# Tuning a minibinder against an FeS cluster biogenesis protein

Our target was an FeS cluster biogenesis domain-containing protein from Gammaproteobacteria, or possibly one domain of it: MISLTPEAAEHILDSAKQGNMANMPLRVAVTRREDGSFHYALGFDDIDRQDDHKFESEGIQIVVAPQSMELLTGTIIDYVDLDGSKEIIFINPNDPAQQ

Our starting point was this 84-residue minibinder: SNLSREERLRRLRESPEGKKKLDILPLALPVHGLEGPMTPEEYERDMARVRRVIADFSPEDQRFLIEMVEEYVEEARREYERRQ

Backbone model:
């Protein structure tokens, strides 16, 4: 399961409206780099892939490819103030950098 | 322009409008490129969204931002290929 906080969902929905991407699913992806670190990506994507995992959180449809799902299980996506600027973060129990 | 990428991005974020557009831009990127190849049609559809998000910047800044997105997409494709 992957979920959004209300804060993240509000930002994402506002961005979808302003970027004319309303009602598009939100794709969440992660890959492991050669040094073991996680590379996250988040973006609107209406490409329909048969094996995608699908979730809904805070009114947003979330899609995740099978290879990303293994690394993303239990992730909470939040929108927080980091040093005076709000940013999307991934709170992910599978990420070694977050242990 | 010969300004560093980081310095150019900082300048673009100085206005509230520029900051807002640069916060939206990552959500318009073709994220699935990390997970597989894109058709030319998928790529162009996604790049059309990117162009709309940045349309109010100057032509020089639009060119800079497009180059940055193209590099992101190419690196994502290469990372995918290395994992195959």
């Amino acid at each position: 399961m992957i979920s959004l906080t209300p804060e993240a969902a509000e930002h994402i929905l506002d961005s979808a409206k302003q970027g004319n991407m309303a009602n598009m699913p939100l794709r969440v992806a992660v890959t492991r780099r050669e040094d073991g670190s996680f590379h996250y990506a988040l973006g609107f994507d209406d490409i329909d892939r048969q094996d995608d995992h699908k979730f809904e959180s805070e009114g947003i449809q979330i899609v995740v490819a099978p290879q990303s799902m293994e690394l993303l299980t239990g992730t909470i996506i939040d929108y927080v103030d980091l040093d005076g600027s709000k940013e999307i973060i991934f709170i992910n129990p599978n990420d070694p950098a977050q242990q | 322009s010969n300004l560093s990428r980081e310095e150019r991005l900082r300048r673009l974020r100085e206005s509230p409008e520029g900051k807002k557009k640069l916060d939206i831009l990552p959500l318009a990127l073709p994220v699935h490129g990390l997970e597989g190849p894109m058709t030319p049609e998928e790529y162009e559809r996604d790049m059309a969204r990117v162009r709309r998000v940045i349309a109010d910047f100057s032509p020089e800044d639009q060119r800079f931002l497009i180059e940055m997105v193209e590099e992101y997409v190419e690196e994502a494709r290469r990372e995918y290929e290395r994992r195959q």

The site spanned the target's helix around S15 and Q18, strands carrying R27, T31, L42 and F44, loops bearing M21 and D45 through R49, and a patch around Q67. The binder met it with helices 2 to 5.

Nothing was measured in a lab; every structure and outcome was a computer prediction. Each variant carried swaps in the binder and was compared with the baseline, the best design up to that point.

## 1. E42→L + R83→A

This variant left the predicted interaction essentially unchanged. In helix 4, leucine rested on the target's I47 just as glutamate had. In helix 5, alanine gave up arginine's contact with the target's T31, which therefore seemed dispensable here. We kept the baseline.

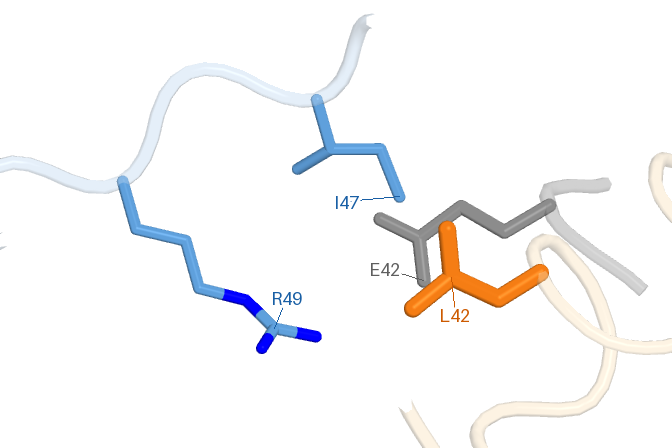
E42→L beside the target's I47 and R49, with the old side chain gray, the new one orange and target residues blue. In every panel, a dashed line is a polar contact in that particular model; only those that persist from model to model count as bonds in the text.

## 2. L27→A + E35→D + R49→K

The modelled interaction got weaker. Alanine in helix 2 moved its backbone hydrogen bond from the target's F44 to L42. The shorter aspartate in helix 3 kept the salt bridge to the target's R27 but no longer reached A29 or S68. Lysine in helix 4 left the target's M24, though it bonded to F44's backbone. Reduced reach may have been the common problem.

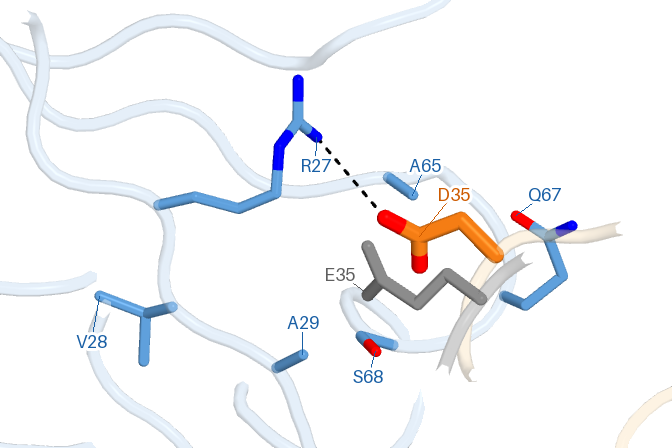
E35→D with the target's R27, A29, A65, Q67 and S68.

## 3. I24→N + R49→E

Here came a large predicted loss, with no reliable placement of the binder. Its I24, in helix 2, had lain against the target's S15 and Q18, and its R49 against M21 and M24. Reversing the charge near the target's acidic D45 and D46 could have hurt, but neither swap was tested alone.

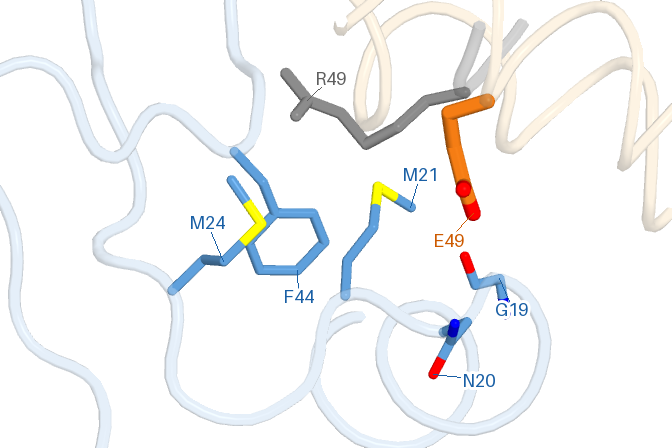
R49→E, laid onto the earlier pose, near the target's M21, M24 and F44.

## 4. E42→F + E79→W

The prediction hardly moved, and the baseline stayed. Phenylalanine still leaned on the target's I47. Tryptophan in helix 5 only brushed the target's T31, giving up glutamate's salt bridge to R33 and hydrogen bond to H39. Those polar links apparently contributed little, unless the other swap compensated.

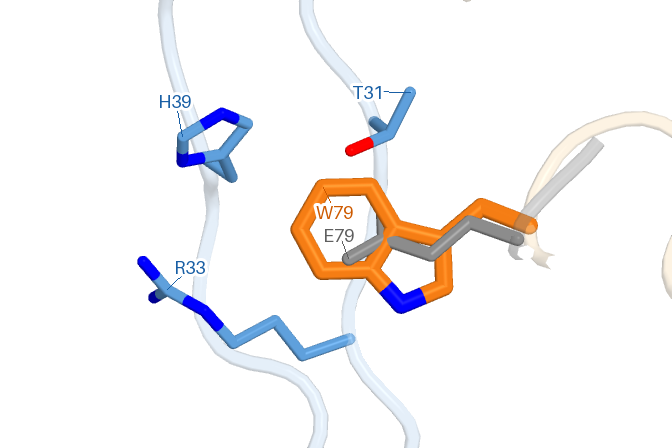
E79→W near the target's T31, R33 and H39.

## 5. A28→E + L34→E + E35→D

The modelled interaction became much weaker, leaving no trustworthy pose. The binder's A28, in helix 2, had touched the target's M21, and its L34, in helix 3, had covered T31 and H39. Putting charges into those nonpolar contacts was plausibly costly, as was shortening the binder's E35.

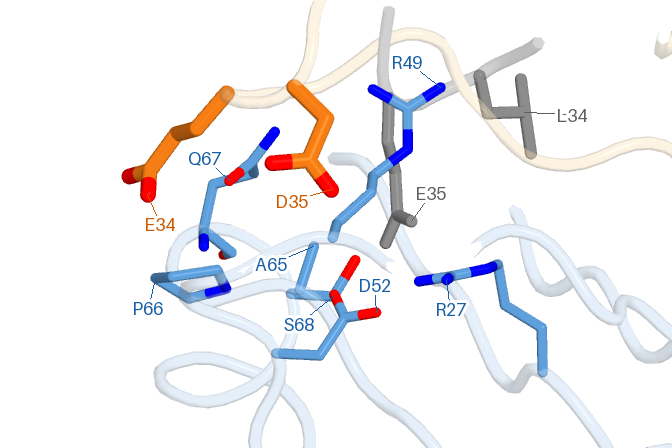
E35→D and L34→E, laid onto the earlier pose, near the target's R27, A65, Q67 and S68.

## 6. L27→Y

This single swap gave a predicted gain and became the baseline. Tyrosine preserved leucine's packing on the target's L42 and F44 and the backbone hydrogen bond to F44, while extending to I12, S15 and L26. In this setting, the ring probably helped by covering more of a largely hydrophobic patch.

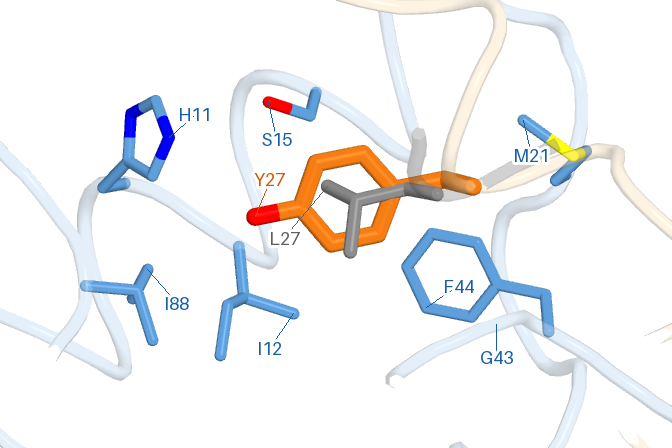
L27→Y among the target's I12, S15 and F44.

## 7. A28→P + R45→K

The pair brought a predicted loss. Lysine in helix 4 retained arginine's salt bridge to the target's D46, but proline lost alanine's contact with M21. The binder shifted, gaining hydrogen bonds from helix 2 while its Y27 left the target's I12. Proline lacks a backbone NH and may have disturbed that helix.

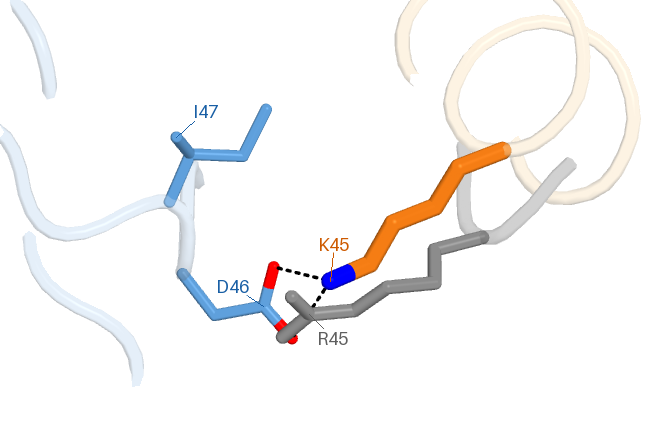
R45→K beside the target's D46 and I47.

## 8. A28→I + H32→F + R49→Y

We saw a weaker modelled interaction. Isoleucine still met the target's M21, and tyrosine met M21 and M24, though without arginine's salt bridge to D46. Histidine in helix 3 had nestled among the target's R27, D45, I47 and R49, hydrogen-bonding to the last. Phenylalanine found no stable contact, perhaps because this charged neighborhood suited a polar ring better.

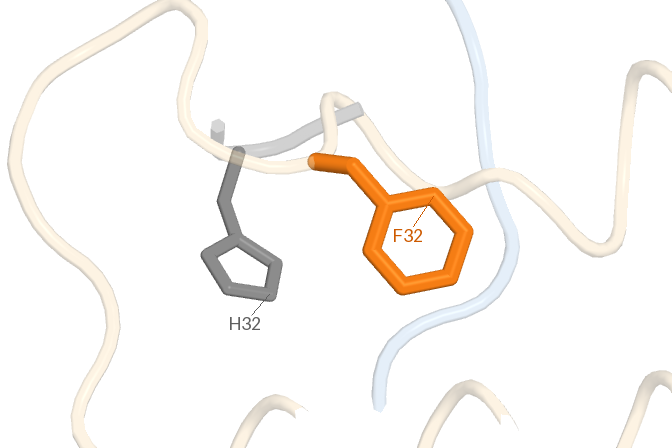
H32→F, with the old binder laid onto the new pose and no target residue close enough to draw.

## 9. H32→K + E35→Y + E79→T

A predicted loss followed. Lysine placed a positive charge beside the target's R49 and abandoned histidine's other contacts. Tyrosine hydrogen-bonded to the target's R27 and D45 but lost glutamate's salt bridge and its bond to S68. Threonine settled on the target's T31. Poorer charge matching was a reasonable suspect.

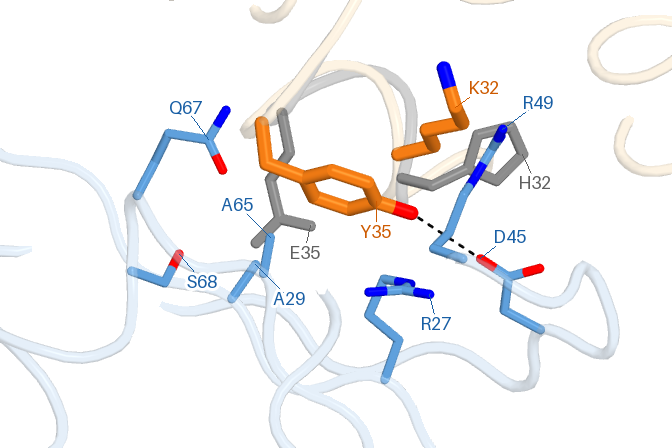
E35→Y and H32→K near the target's R27, D45, R49 and S68.

## 10. R49→F + R82→Y + R83→E

These swaps weakened the modelled interaction. Phenylalanine touched the target's G19 and M21, but left M24 and could not pair with D46. At the end of helix 5, tyrosine turned a glancing contact with the target's E34 into packing, and glutamate lay on R32 instead of T31. Those peripheral contacts may not have made up for losing the binder's R49.

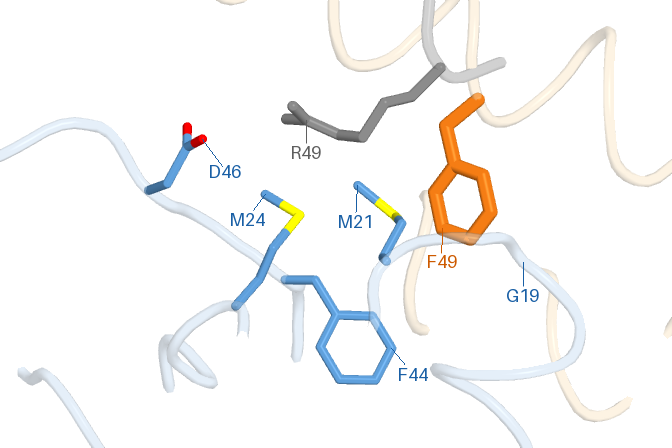
R49→F near the target's G19, M21, M24 and D46.

## 11. I24→L + Y27→M

The result was a predicted loss. Leucine traded the target's Q18 for S15. Methionine held the target's I12, L42 and F44, backbone bond included, but let go of S15 and L26. The binder's A28 also left the target's M21, so helix 2 may have sat less snugly.

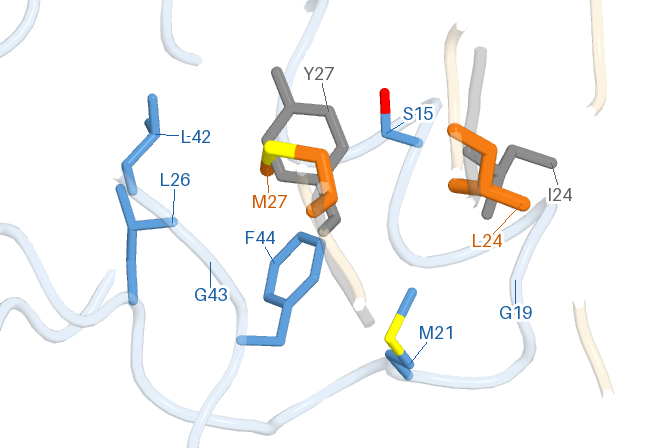
Y27→M and I24→L with the target's S15, G19, L26, L42 and F44.

## 12. I24→Q + Y27→W

The modelled interaction got stronger, and both swaps entered the baseline. Glutamine kept isoleucine's packing on the target's Q18 and G19 and added a hydrogen bond to Q18. Tryptophan covered the same residues as tyrosine and hydrogen-bonded to the target's S15. Either new bond could have helped along this helix's polar face.

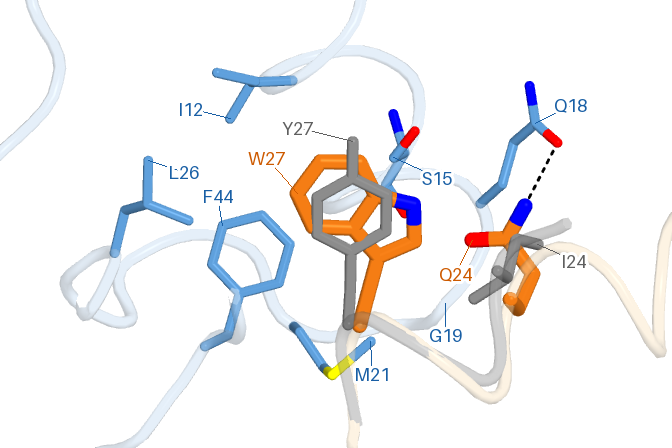
Y27→W and I24→Q with the target's I12, S15, Q18 and F44.

## 13. E42→D + R49→Y + R83→F

The predicted loss was large, and the pose became uncertain. In the baseline, the binder's E42 had paired with the target's R49, and its R83 had touched T31. Its own R49 had lain across the target's M21 and M24 and bonded to F44's backbone. Altering both helix 4 contacts may have loosened that side.

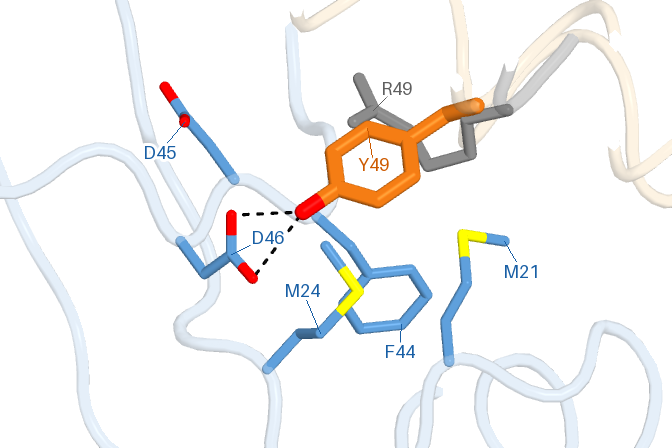
R49→Y near the target's M21, M24, F44 and D46.

## 14. E35→N

On its own, this swap made the modelled interaction weaker. Asparagine retained hydrogen bonds with the target's Q67 and S68, but lost the salt bridge to R27 and packing on A29. The position seemed to favor glutamate's combination of length and negative charge.

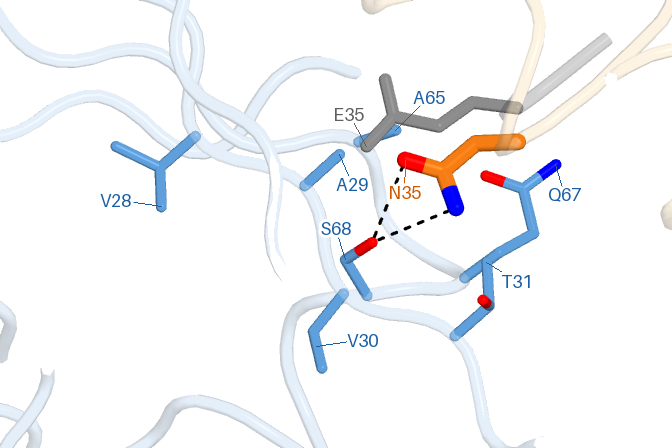
E35→N near the target's A29, A65, Q67 and S68.

## 15. W27→M + H32→R + R49→H

This variant suffered a large predicted loss and had no dependable pose. It removed the ring bonded to the target's S15 and shortened the side chain reaching F44's backbone. It also put arginine where histidine had bonded to the target's R49, possibly causing repulsion. We could not separate these effects.

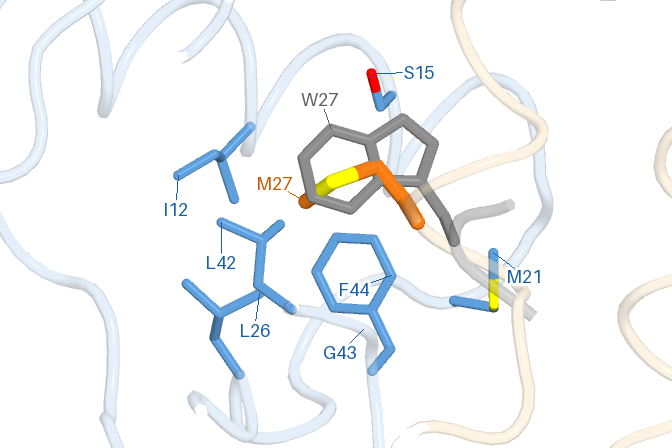
W27→M near the target's I12, S15, L42 and F44.

## 16. P26→A + W27→L

A predicted gain made this the next baseline. Leucine kept the target's L42 and F44 but gave up I12, S15 and L26, and alanine, like proline, merely grazed L42. These local contacts did not explain the gain.

Elsewhere, the binder's R13 formed a salt bridge with the target's E87, and its K19 bonded to Y79 and K86's backbone. Removing proline may have let helix 2 settle differently. Either way, a large ring at position 27 was not required.

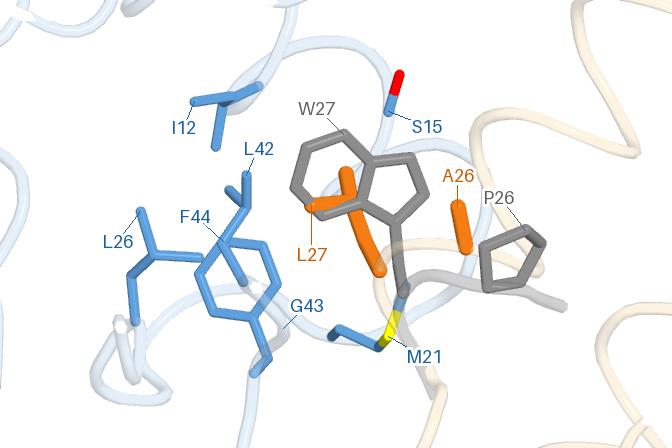
W27→L and P26→A with the target's I12, S15, L42 and F44.

## 17. K20→N + Q24→I + Y72→F

The swaps strengthened the modelled interaction, and we carried them all forward. In helix 2, asparagine hydrogen-bonded to the target's Q18, which lysine had only skimmed. Isoleucine lost glutamine's bond to Q18 but kept the packing on S15 and Q18. Phenylalanine in helix 5 dropped a faint contact with the target's A41.

The binder's L27 also reached the target's I12, and its R49 bonded to F44's backbone. Sharing polar and packing roles between positions 20 and 24 may have helped.

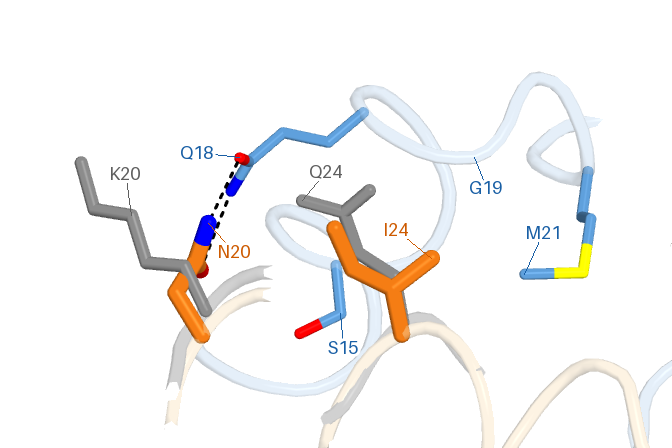
Q24→I and K20→N beside the target's S15 and Q18.

## 18. V31→F + Y80→T

The modelled interaction weakened sharply. Valine in helix 3 had sat against the target's R27, A41, L42 and G43; phenylalanine exchanged A41 for A29. Threonine in helix 5 lost only a slight touch on the target's Q67. Such modest contact changes did not explain the size of the loss, though the bulky ring may have fitted poorly.

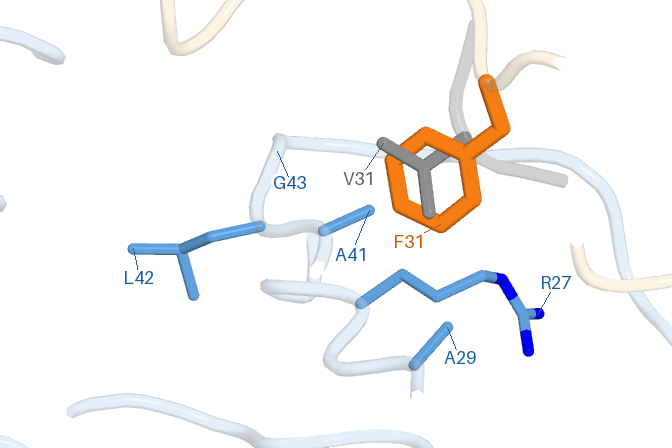
V31→F against the target's R27, A29, A41, L42 and G43.

## What this target wanted

The best design was variant 17: SNLSREERLRRLRESPEGKNKLDILALALPVHGLEGPMTPEEYERDMARVRRVIADFSPEDQRFLIEMVEEFVEEARREYERRQ

It showed a large predicted gain over the start and a confidently modelled interface. Positions 24 and 27 had returned to their original residues, leaving K20→N + P26→A + Y72→F as the net change.

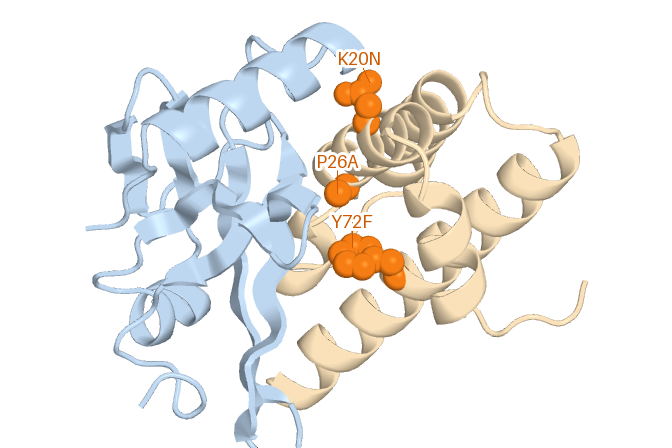
The final complex, with the target pale blue, the binder pale orange and side chains differing from the start as orange spheres.

The predictions favored a hydrophobic binder residue at 27, packed on the target's L42 and F44 and bonded to F44's backbone. Leucine, tyrosine and tryptophan each served, depending on their neighbors. Nearby, the best design used alanine at 26 and 28, with asparagine at 20 and isoleucine at 24 facing the target's Q18.

In helix 3, they favored compact valine at 31, histidine at 32 beside the target's D45 and I47, and glutamate at 35 by Q67 and S68. In helix 4, they favored arginine at 49, long enough to lie on the target's M21 and bond to F44's backbone. Binder positions 42, 79 and 83 appeared more forgiving.

The predictions argued against replacing the binder's E35 or R49, adding bulk at 31, placing a positive charge at 32, or putting proline or acid at 28. Of these warnings, only the one for E35 rested on a swap tested alone.